Biochemist: The target is mRNA interferase MazF, and the binder is a nanobody. Each chain is numbered sequentially from its first residue.
Target sequence: MVKRGDIISAVLPGDYGKPRPVLVVQSDLFDQHPSVTVLPITSHMVDAPLFRLSLDPERTGLNRPSQVMIDKATTIARKRLVQPIGRMPEDDMLRLNRLLAVFMGIVT
Starting nanobody: QVQLQESGGGLVQAGGSLRLSCAASGNLSEYDDVGWYRQAPGKERELVAGIFSGGFLRYADSVKGRFTISRDNAKNTVYLQMNSLKPEDTAVYYCAVDPDYSSPYGSEDSYWGQGTQVTVSS
Everything said here about structure or binding is computed, and no laboratory measurement stands behind any of it.

Biochemist: Start with two mutations made together: F to E at position 52 in CDR2, and P to I at position 99 in CDR3. F52 packs against the target's K18 and P19, while P99 makes a backbone H-bond to the target's R64. Does this pair disrupt the binder's association with the target?

Structural biologist: Yes, association is predicted to be disrupted. The model finds no reliable placement for either new residue. A likely factor is the lost aromatic surface at 52: glutamate's charge could attract K18, but it cannot replace that packing. The pair doesn't show how much P99 matters. The starting design remains the running best.

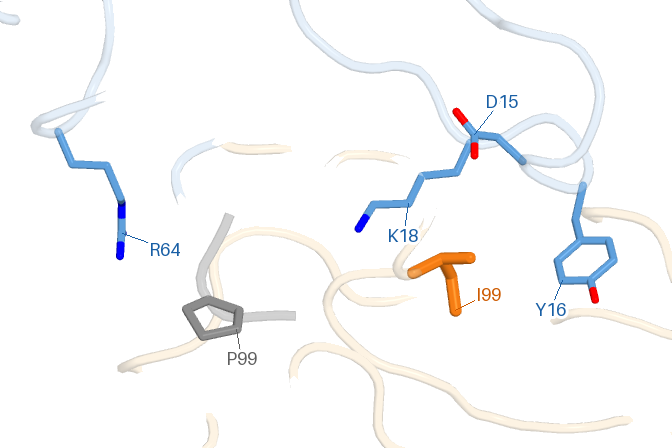
P to I at position 99, laid onto the earlier design's pose, with the old side chain gray, the new one orange and target residues D15, Y16, K18 and R64 blue. Dashes in these pictures mark polar contacts in a single prediction; the text goes by what most predictions agree on, which may be fewer bonds.

Biochemist: Next, in CDR3, Y to V at position 101 with P to N at position 104. Y101 packs on the target's R20, P21, I41, T42 and S43, and also H-bonds to S43 and S66. P104 packs on M69. Claim: this variant is a better binder than the running best. Agree or disagree?

Structural biologist: Disagree; it is predicted to bind worse, and no dependable pose emerges. Valine is smaller than tyrosine and has no hydroxyl, so it probably gives up both packing and H-bonding. Asparagine at 104 may add to the harm, but the two aren't separated. The running best is unchanged.

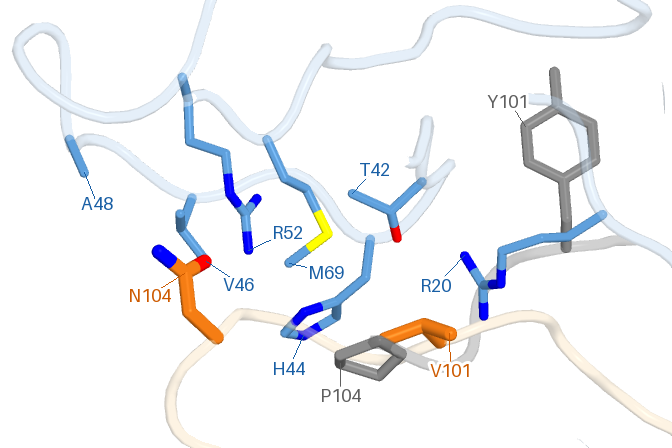
Y to V at position 101 and P to N at position 104, laid onto the earlier design's pose, with target residues R20, T42, H44, V46, A48, R52 and M69.

Biochemist: Now position 101 alone, Y to K. The tyrosine has the same broad contacts, from R20 and P21 across to S43 and S66. Is binding impaired by this mutation?

Structural biologist: Yes, the modelled binding is impaired, and the lysine has no trustworthy position. With nothing else altered, the loss belongs to this mutation. Lysine is long but not aromatic, and its positive charge would probably sit poorly near the target's R20. The running best stays.

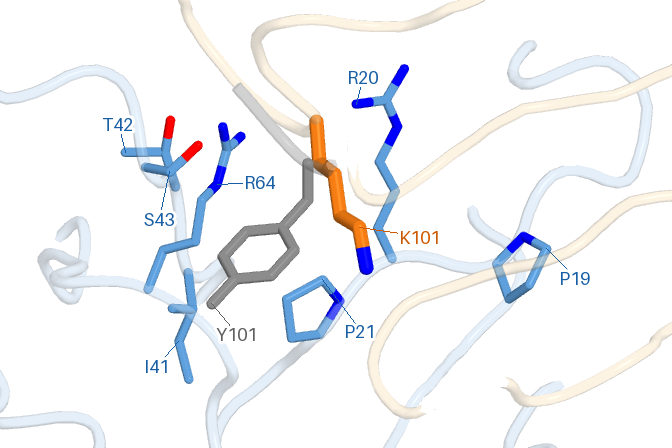
Y to K at position 101, with target residues P19, R20, P21, I41, T42, S43 and R64.

Biochemist: Two neighbours in CDR2: F to W at position 52 and S to M at position 53. F52 packs on K18 and P19 of the target, and S53 H-bonds to the target's N63. Is this variant a poorer binder of the target than the running best?

Structural biologist: Yes, a poorer binder by prediction, again without a settled pose. Tryptophan is still aromatic, so loss of aromaticity can't be the explanation. Its extra bulk may fit badly, or methionine may be at fault for lacking serine's H-bonding group; the pair can't say which. The variant is set aside.

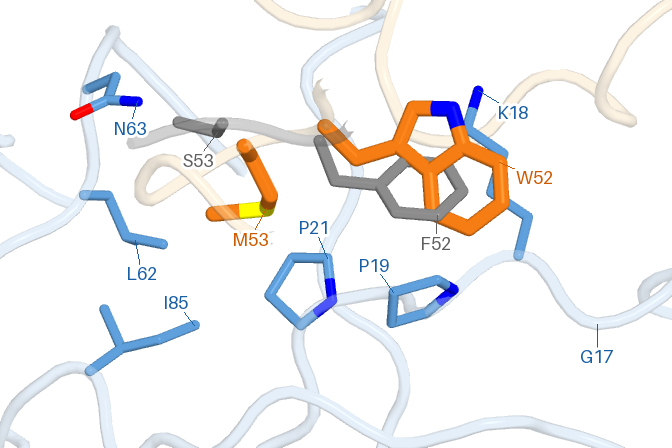
F to W at position 52 and S to M at position 53, with target residues G17, K18, P19, P21, L62, N63 and I85.

Biochemist: S to R at position 53, together with Y to W at position 101. S53 H-bonds to the target's N63; Y101 has its packing and H-bonds around R20, S43 and S66. Is this binder improved by the pair?

Structural biologist: It appears not; predicted binding is about the same. The pose shifts, though. R53 H-bonds to N63 and to the backbone of G61, while W101 leaves the tyrosine's old partners and packs on S9 and I85. The new contacts may offset those lost. The running best is kept.

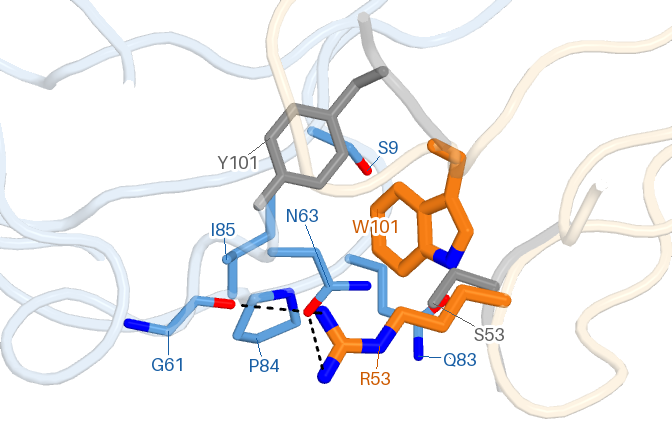
S to R at position 53 and Y to W at position 101, with the old binder laid onto the new pose and target residues S9, G61, N63, Q83, P84 and I85.

Biochemist: D to Y at position 33 in CDR1, with Y to D at position 101. D33 packs on the target's K18 and forms a salt bridge with it; Y101 is the same broad CDR3 anchor. Predict the outcome of this pair on complex formation with the target.

Structural biologist: Complex formation is predicted to be disfavoured, with no convincing pose. The pair removes a negative charge facing K18 and an aromatic ring from the CDR3 contact, and either loss could plausibly hurt. Their shares can't be divided. The running best stands.

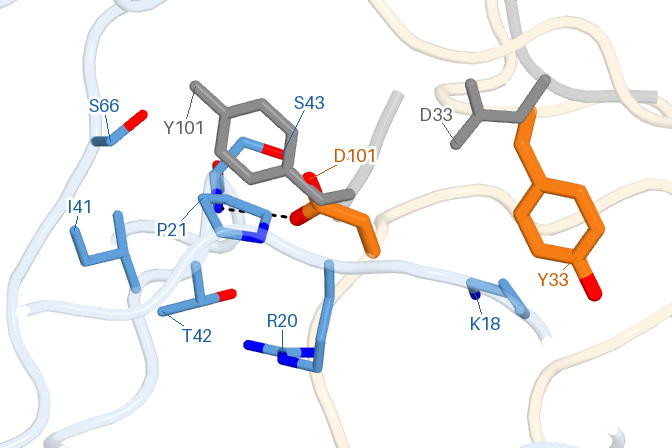
D to Y at position 33 and Y to D at position 101, with target residues K18, R20, P21, I41, T42, S43 and S66.

Biochemist: F to Y at position 52, plus D to N at position 100 in CDR3. F52 packs on K18 and P19; D100 packs on the target's R64 and forms a salt bridge with it. Does this pair disrupt the binder's association with the target?

Structural biologist: No, association is predicted to be unaffected. Y52 keeps the packing on K18 and P19, as another aromatic ring might. N100 has no charge to pair with R64 and H-bonds to S43 instead. Elsewhere, D32 and Y101 gain contacts at N63, while S103 loses its backbone H-bond to R20. With no gain overall, the pair isn't carried forward.

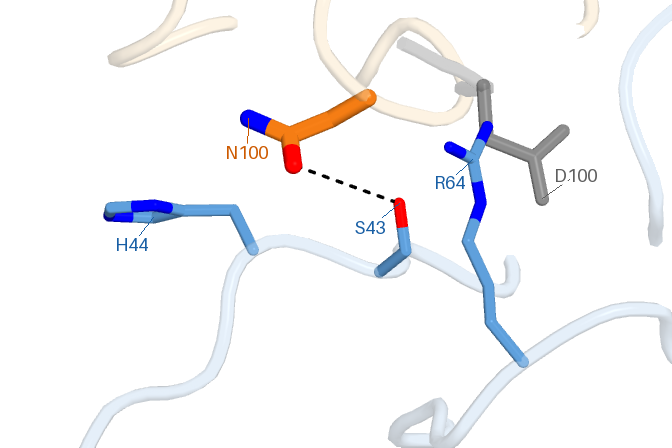
D to N at position 100, with the old binder laid onto the new pose and target residues S43, H44 and R64.

Biochemist: S to I at position 53, with Y to K at position 101. S53 H-bonds to N63, and Y101 makes its usual packing and H-bonds at R20, P21, I41 to S43, and S66. Claim: this variant is a better binder than the running best. Agree or disagree?

Structural biologist: Disagree; the prediction is worse binding, and the pose is unreliable. Lysine at 101 was harmful alone, so it probably contributes here. What isoleucine does remains hidden behind it. The running best is unchanged.

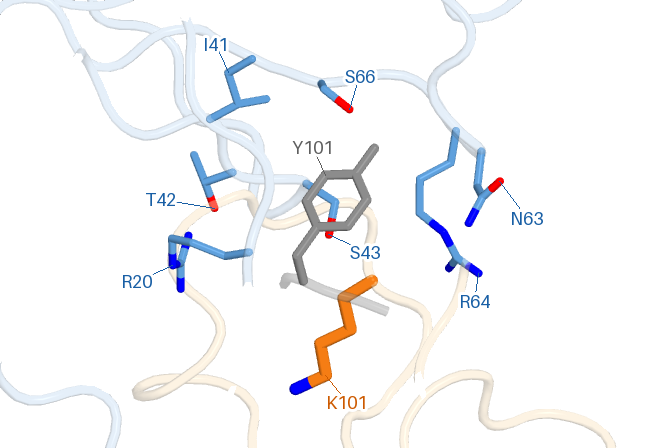
Y to K at position 101, laid onto the earlier design's pose, with target residues R20, I41, T42, S43, N63, R64 and S66.

Biochemist: Both CDR1 aspartates change: D to I at position 32 and D to Y at position 33. D32 forms a salt bridge with the target's R64, and D33 forms one with K18. Is binding impaired by these mutations?

Structural biologist: Yes, impaired in the prediction, with neither new side chain placed confidently. The likely reason is charge: two acids facing two basic target residues give way to uncharged side chains. The test doesn't rank one aspartate above the other. The running best retains both.

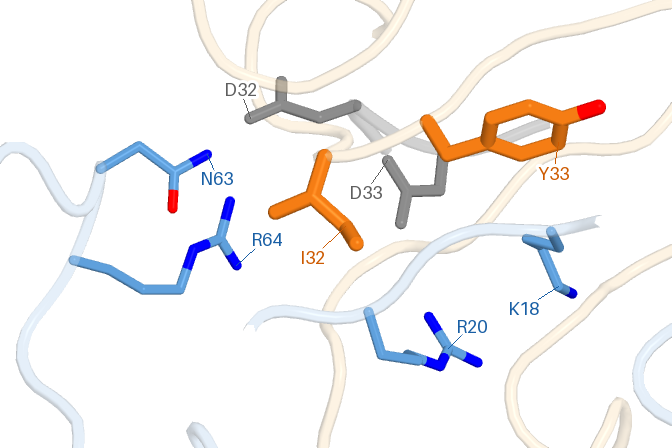
D to I at position 32 and D to Y at position 33, with target residues K18, R20, N63 and R64.

Biochemist: F to R at position 52, with P to V at position 99. F52 packs on K18 and P19, and P99 offers its backbone H-bond to R64. Is this variant a poorer binder of the target than the running best?

Structural biologist: Yes, a poorer binder in the model, which finds no firm pose. Arginine lacks the aromatic ring and would bring positive charge towards K18, a probable source of repulsion. Valine's share is unknown. The variant is dropped.

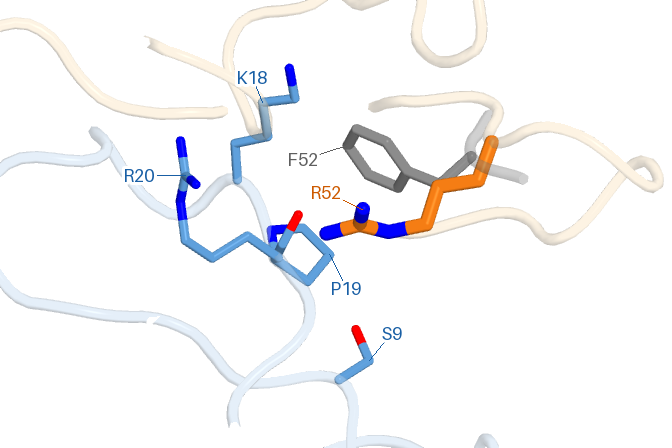
F to R at position 52, laid onto the earlier design's pose, with target residues S9, K18, P19 and R20.

Biochemist: A single CDR3 mutation, Y to I at position 105. This tyrosine only grazes the target, near P13, D15, R20, K72 and T74. Is this binder improved by it?

Structural biologist: It appears not; nothing much changes in predicted binding. I105 has no lasting target contact, though Y101 gains packing on L62. The original side chain had little hold on the target, so there was probably little to lose. The running best stays as it was.

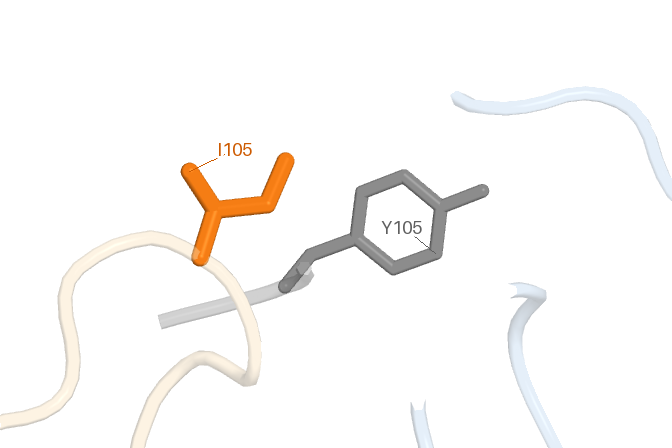
Y to I at position 105, with the old binder laid onto the new pose; no target residue is close enough to be drawn.

Biochemist: S to A at position 110, late in CDR3. The serine makes only marginal contact with the target's K18. Predict the outcome of this mutation on complex formation with the target.

Structural biologist: It is predicted to leave complex formation unaffected. A110 makes no steady contact, and losing one hydroxyl at so slight a contact would be expected to matter little. The running best keeps S110.

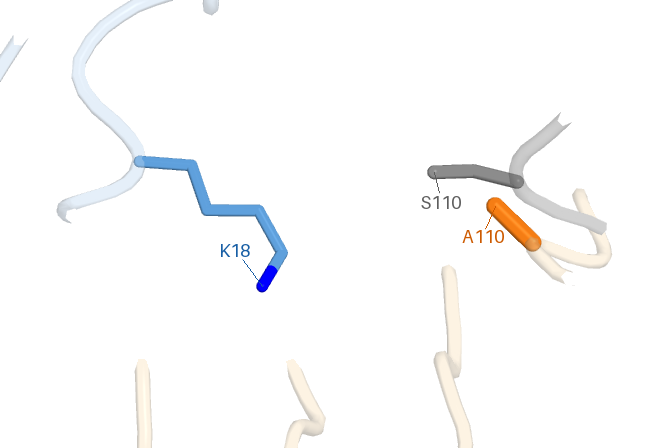
S to A at position 110, with target residue K18.

Biochemist: P to E at position 99, this time alone. The proline's contact is a backbone H-bond to R64. Does this mutation disrupt the binder's association with the target?

Structural biologist: No, association is predicted to be unaffected. E99 has only a weak contact with R64, despite the opposite charges. Y101 gains contacts with L62, N63 and R64, while S103 loses its backbone H-bond to R20; these changes may balance. The proline stays in the running best.

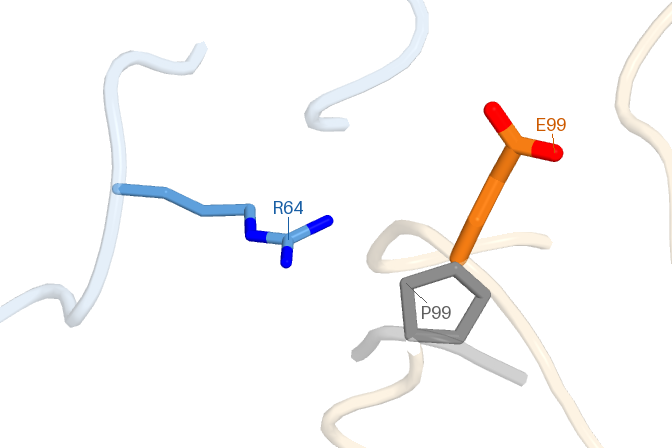
P to E at position 99, with target residue R64.

Biochemist: Two adjacent CDR3 mutations: Y to L at position 105 and G to D at position 106. Y105 has its loose contacts around P13 and D15, and G106 lightly touches D15. Claim: this variant is a better binder than the running best. Agree or disagree?

Structural biologist: Agree, it is predicted to bind better. The new residues do little directly: L105 skims P13 and G14, and D106 has no steady contact. Elsewhere, R58 packs on V82, Y101 H-bonds to the backbone of N63, and S103 H-bonds to D15, though Y101 loses its packing on T42. The benefit may therefore be indirect, and the contacts don't apportion it. Both mutations are carried forward in a new running best.

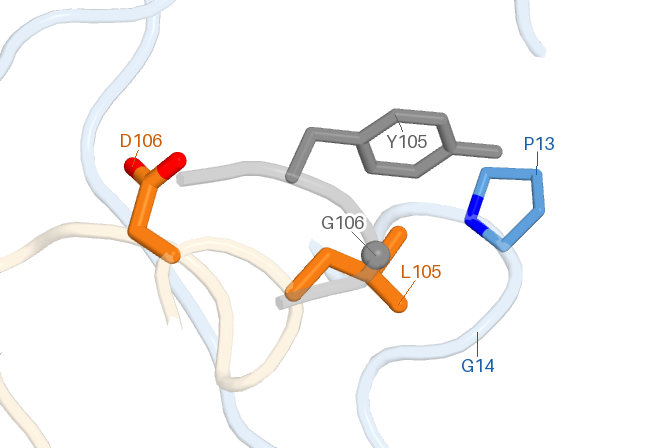
Y to L at position 105 and G to D at position 106, with the old binder laid onto the new pose and target residues P13 and G14.

Biochemist: On that design, S to I at position 53 with Y to W at position 101. S53 H-bonds to N63. Y101 now packs on P21, S43, L62 and R64, with backbone H-bonds to R20 and S43 and a side-chain H-bond to the backbone of N63. Is binding impaired by the pair?

Structural biologist: Yes, predicted binding is impaired. I53 packs on N63, but W101 keeps only packing, on P21 and I85. The tyrosine's lost H-bonds are a reasonable suspect, though the pair doesn't isolate them. The running best is unchanged.

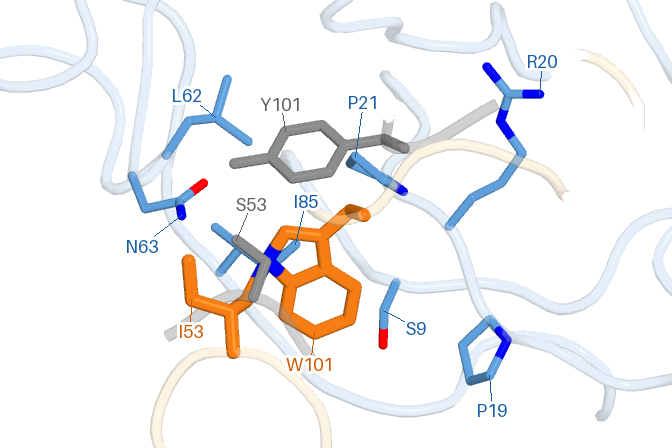
S to I at position 53 and Y to W at position 101, with target residues S9, P19, R20, P21, L62, N63 and I85.

Biochemist: S to I at position 53 again, now with Y to D at position 31 in CDR1. S53 H-bonds to N63; Y31 has no steady target contact. Is this variant a poorer binder of the target than the running best?

Structural biologist: No, it is a better binder by prediction. I53 packs on L62, N63 and I85, a sensible place for a greasy side chain. D31 packs on N63 and makes backbone H-bonds to N63 and R64. Y101 regains contacts with I41, T42 and S66, but loses its H-bond to the N63 backbone. Credit belongs to the pair, and both mutations enter the running best.

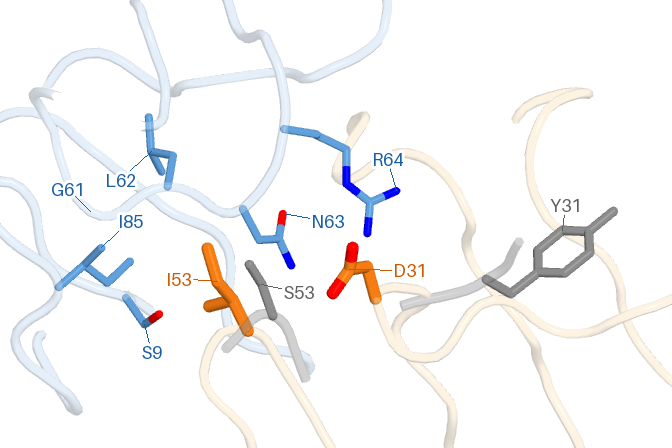
S to I at position 53 and Y to D at position 31, with target residues S9, G61, L62, N63, R64 and I85.

Biochemist: F to E at position 52 and I to L at position 53. F52 packs on K18 and P19, and I53 on L62, N63 and I85. Is this binder improved by the pair?

Structural biologist: It appears not; predicted binding worsens by a large margin, and the pose is lost. Leucine is as greasy as isoleucine, so the more probable culprit is glutamate replacing the aromatic ring at 52. That remains an inference, since the two changed together. The running best keeps F52 and I53.

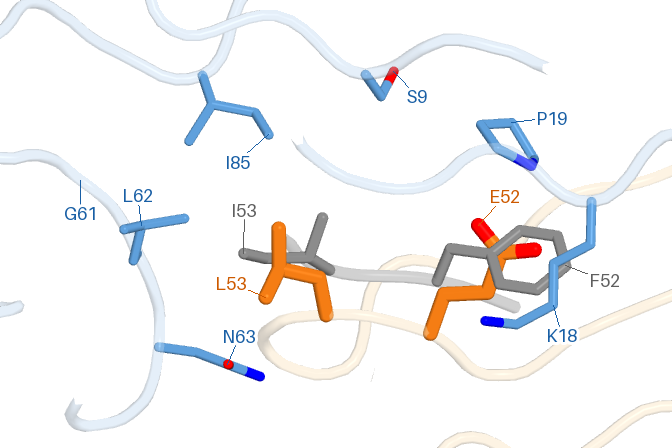
F to E at position 52 and I to L at position 53, with target residues S9, K18, P19, G61, L62, N63 and I85.

Biochemist: One mutation in CDR2, G to R at position 55. The glycine has no steady contact with the target. Predict the outcome of this mutation on complex formation with the target.

Structural biologist: Complex formation is predicted to be strongly favoured. R55 H-bonds to the backbone of G61, a contact within reach of a long, polar side chain but not of glycine. Nearby, I53 gains packing on P21, R58 on V82, and F56 moves from V82 to I85. D31 loses its packing on N63, and Y101 its H-bond to S66. The gain belongs to this mutation, though the contacts don't fully explain its size. R55 joins the running best.

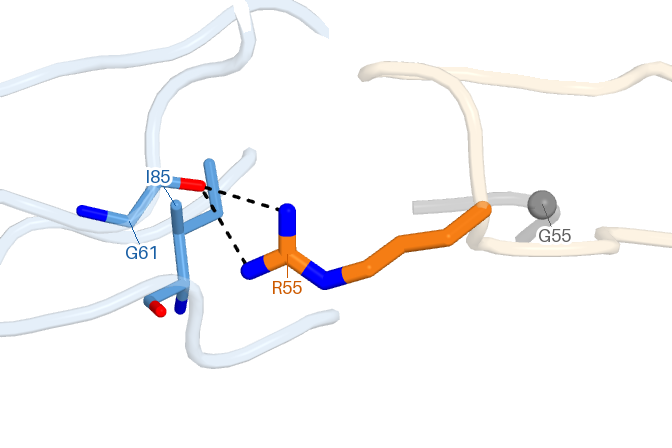
G to R at position 55, with target residues G61 and I85.

Biochemist: Which design finishes as the overall best?

Structural biologist: That last variant, with Y31D, S53I, G55R, Y105L and G106D together. It is predicted to bind far better than the start, with a confident modelled interface.
Final nanobody: QVQLQESGGGLVQAGGSLRLSCAASGNLSEDDDVGWYRQAPGKERELVAGIFIGRFLRYADSVKGRFTISRDNAKNTVYLQMNSLKPEDTAVYYCAVDPDYSSPLDSEDSYWGQGTQVTVSS

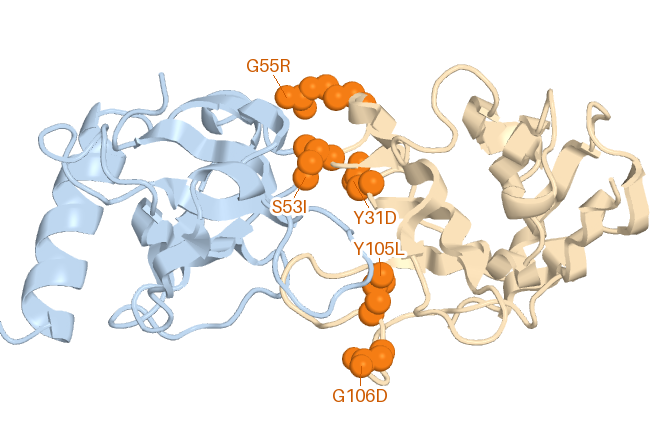
The whole final complex, with the target pale blue, the binder pale orange and the side chains that differ from the start shown as orange spheres.

Biochemist: So what does this target want from a binder?

Structural biologist: The predictions favor acids facing its basic residues. In the final model, D32 pairs with R64, D33 with K18, and D98 with both K18 and R20. Replacing D32 and D33 together is predicted to hurt. D100 seems less strict, since asparagine there, alongside F52Y, is predicted to cost nothing.

Position 52 favors a phenylalanine or tyrosine ring over K18 and P19. Both charged replacements, E and R, appear only in weaker variants, as does tryptophan, though always with a partner mutation. Position 101 favors tyrosine, which combines packing with H-bonds around R20, P21 and I41 to S43. Lysine alone is predicted to harm it, valine and aspartate fare badly in pairs, and tryptophan gives mixed results.

Around G61 to N63, a greasy residue at 53 and a long, polar one at 55 look favorable. The evidence for R55 is cleaner, because it was tested alone; I53 did well only alongside D31. Positions 99, 105 and 110 tolerate at least some single changes, so they are gentler places to explore. L105 and D106 help as a pair, for reasons the contacts leave open. What to avoid, then, is giving up the acids at 32 and 33 together, the ring at 52, or the tyrosine at 101.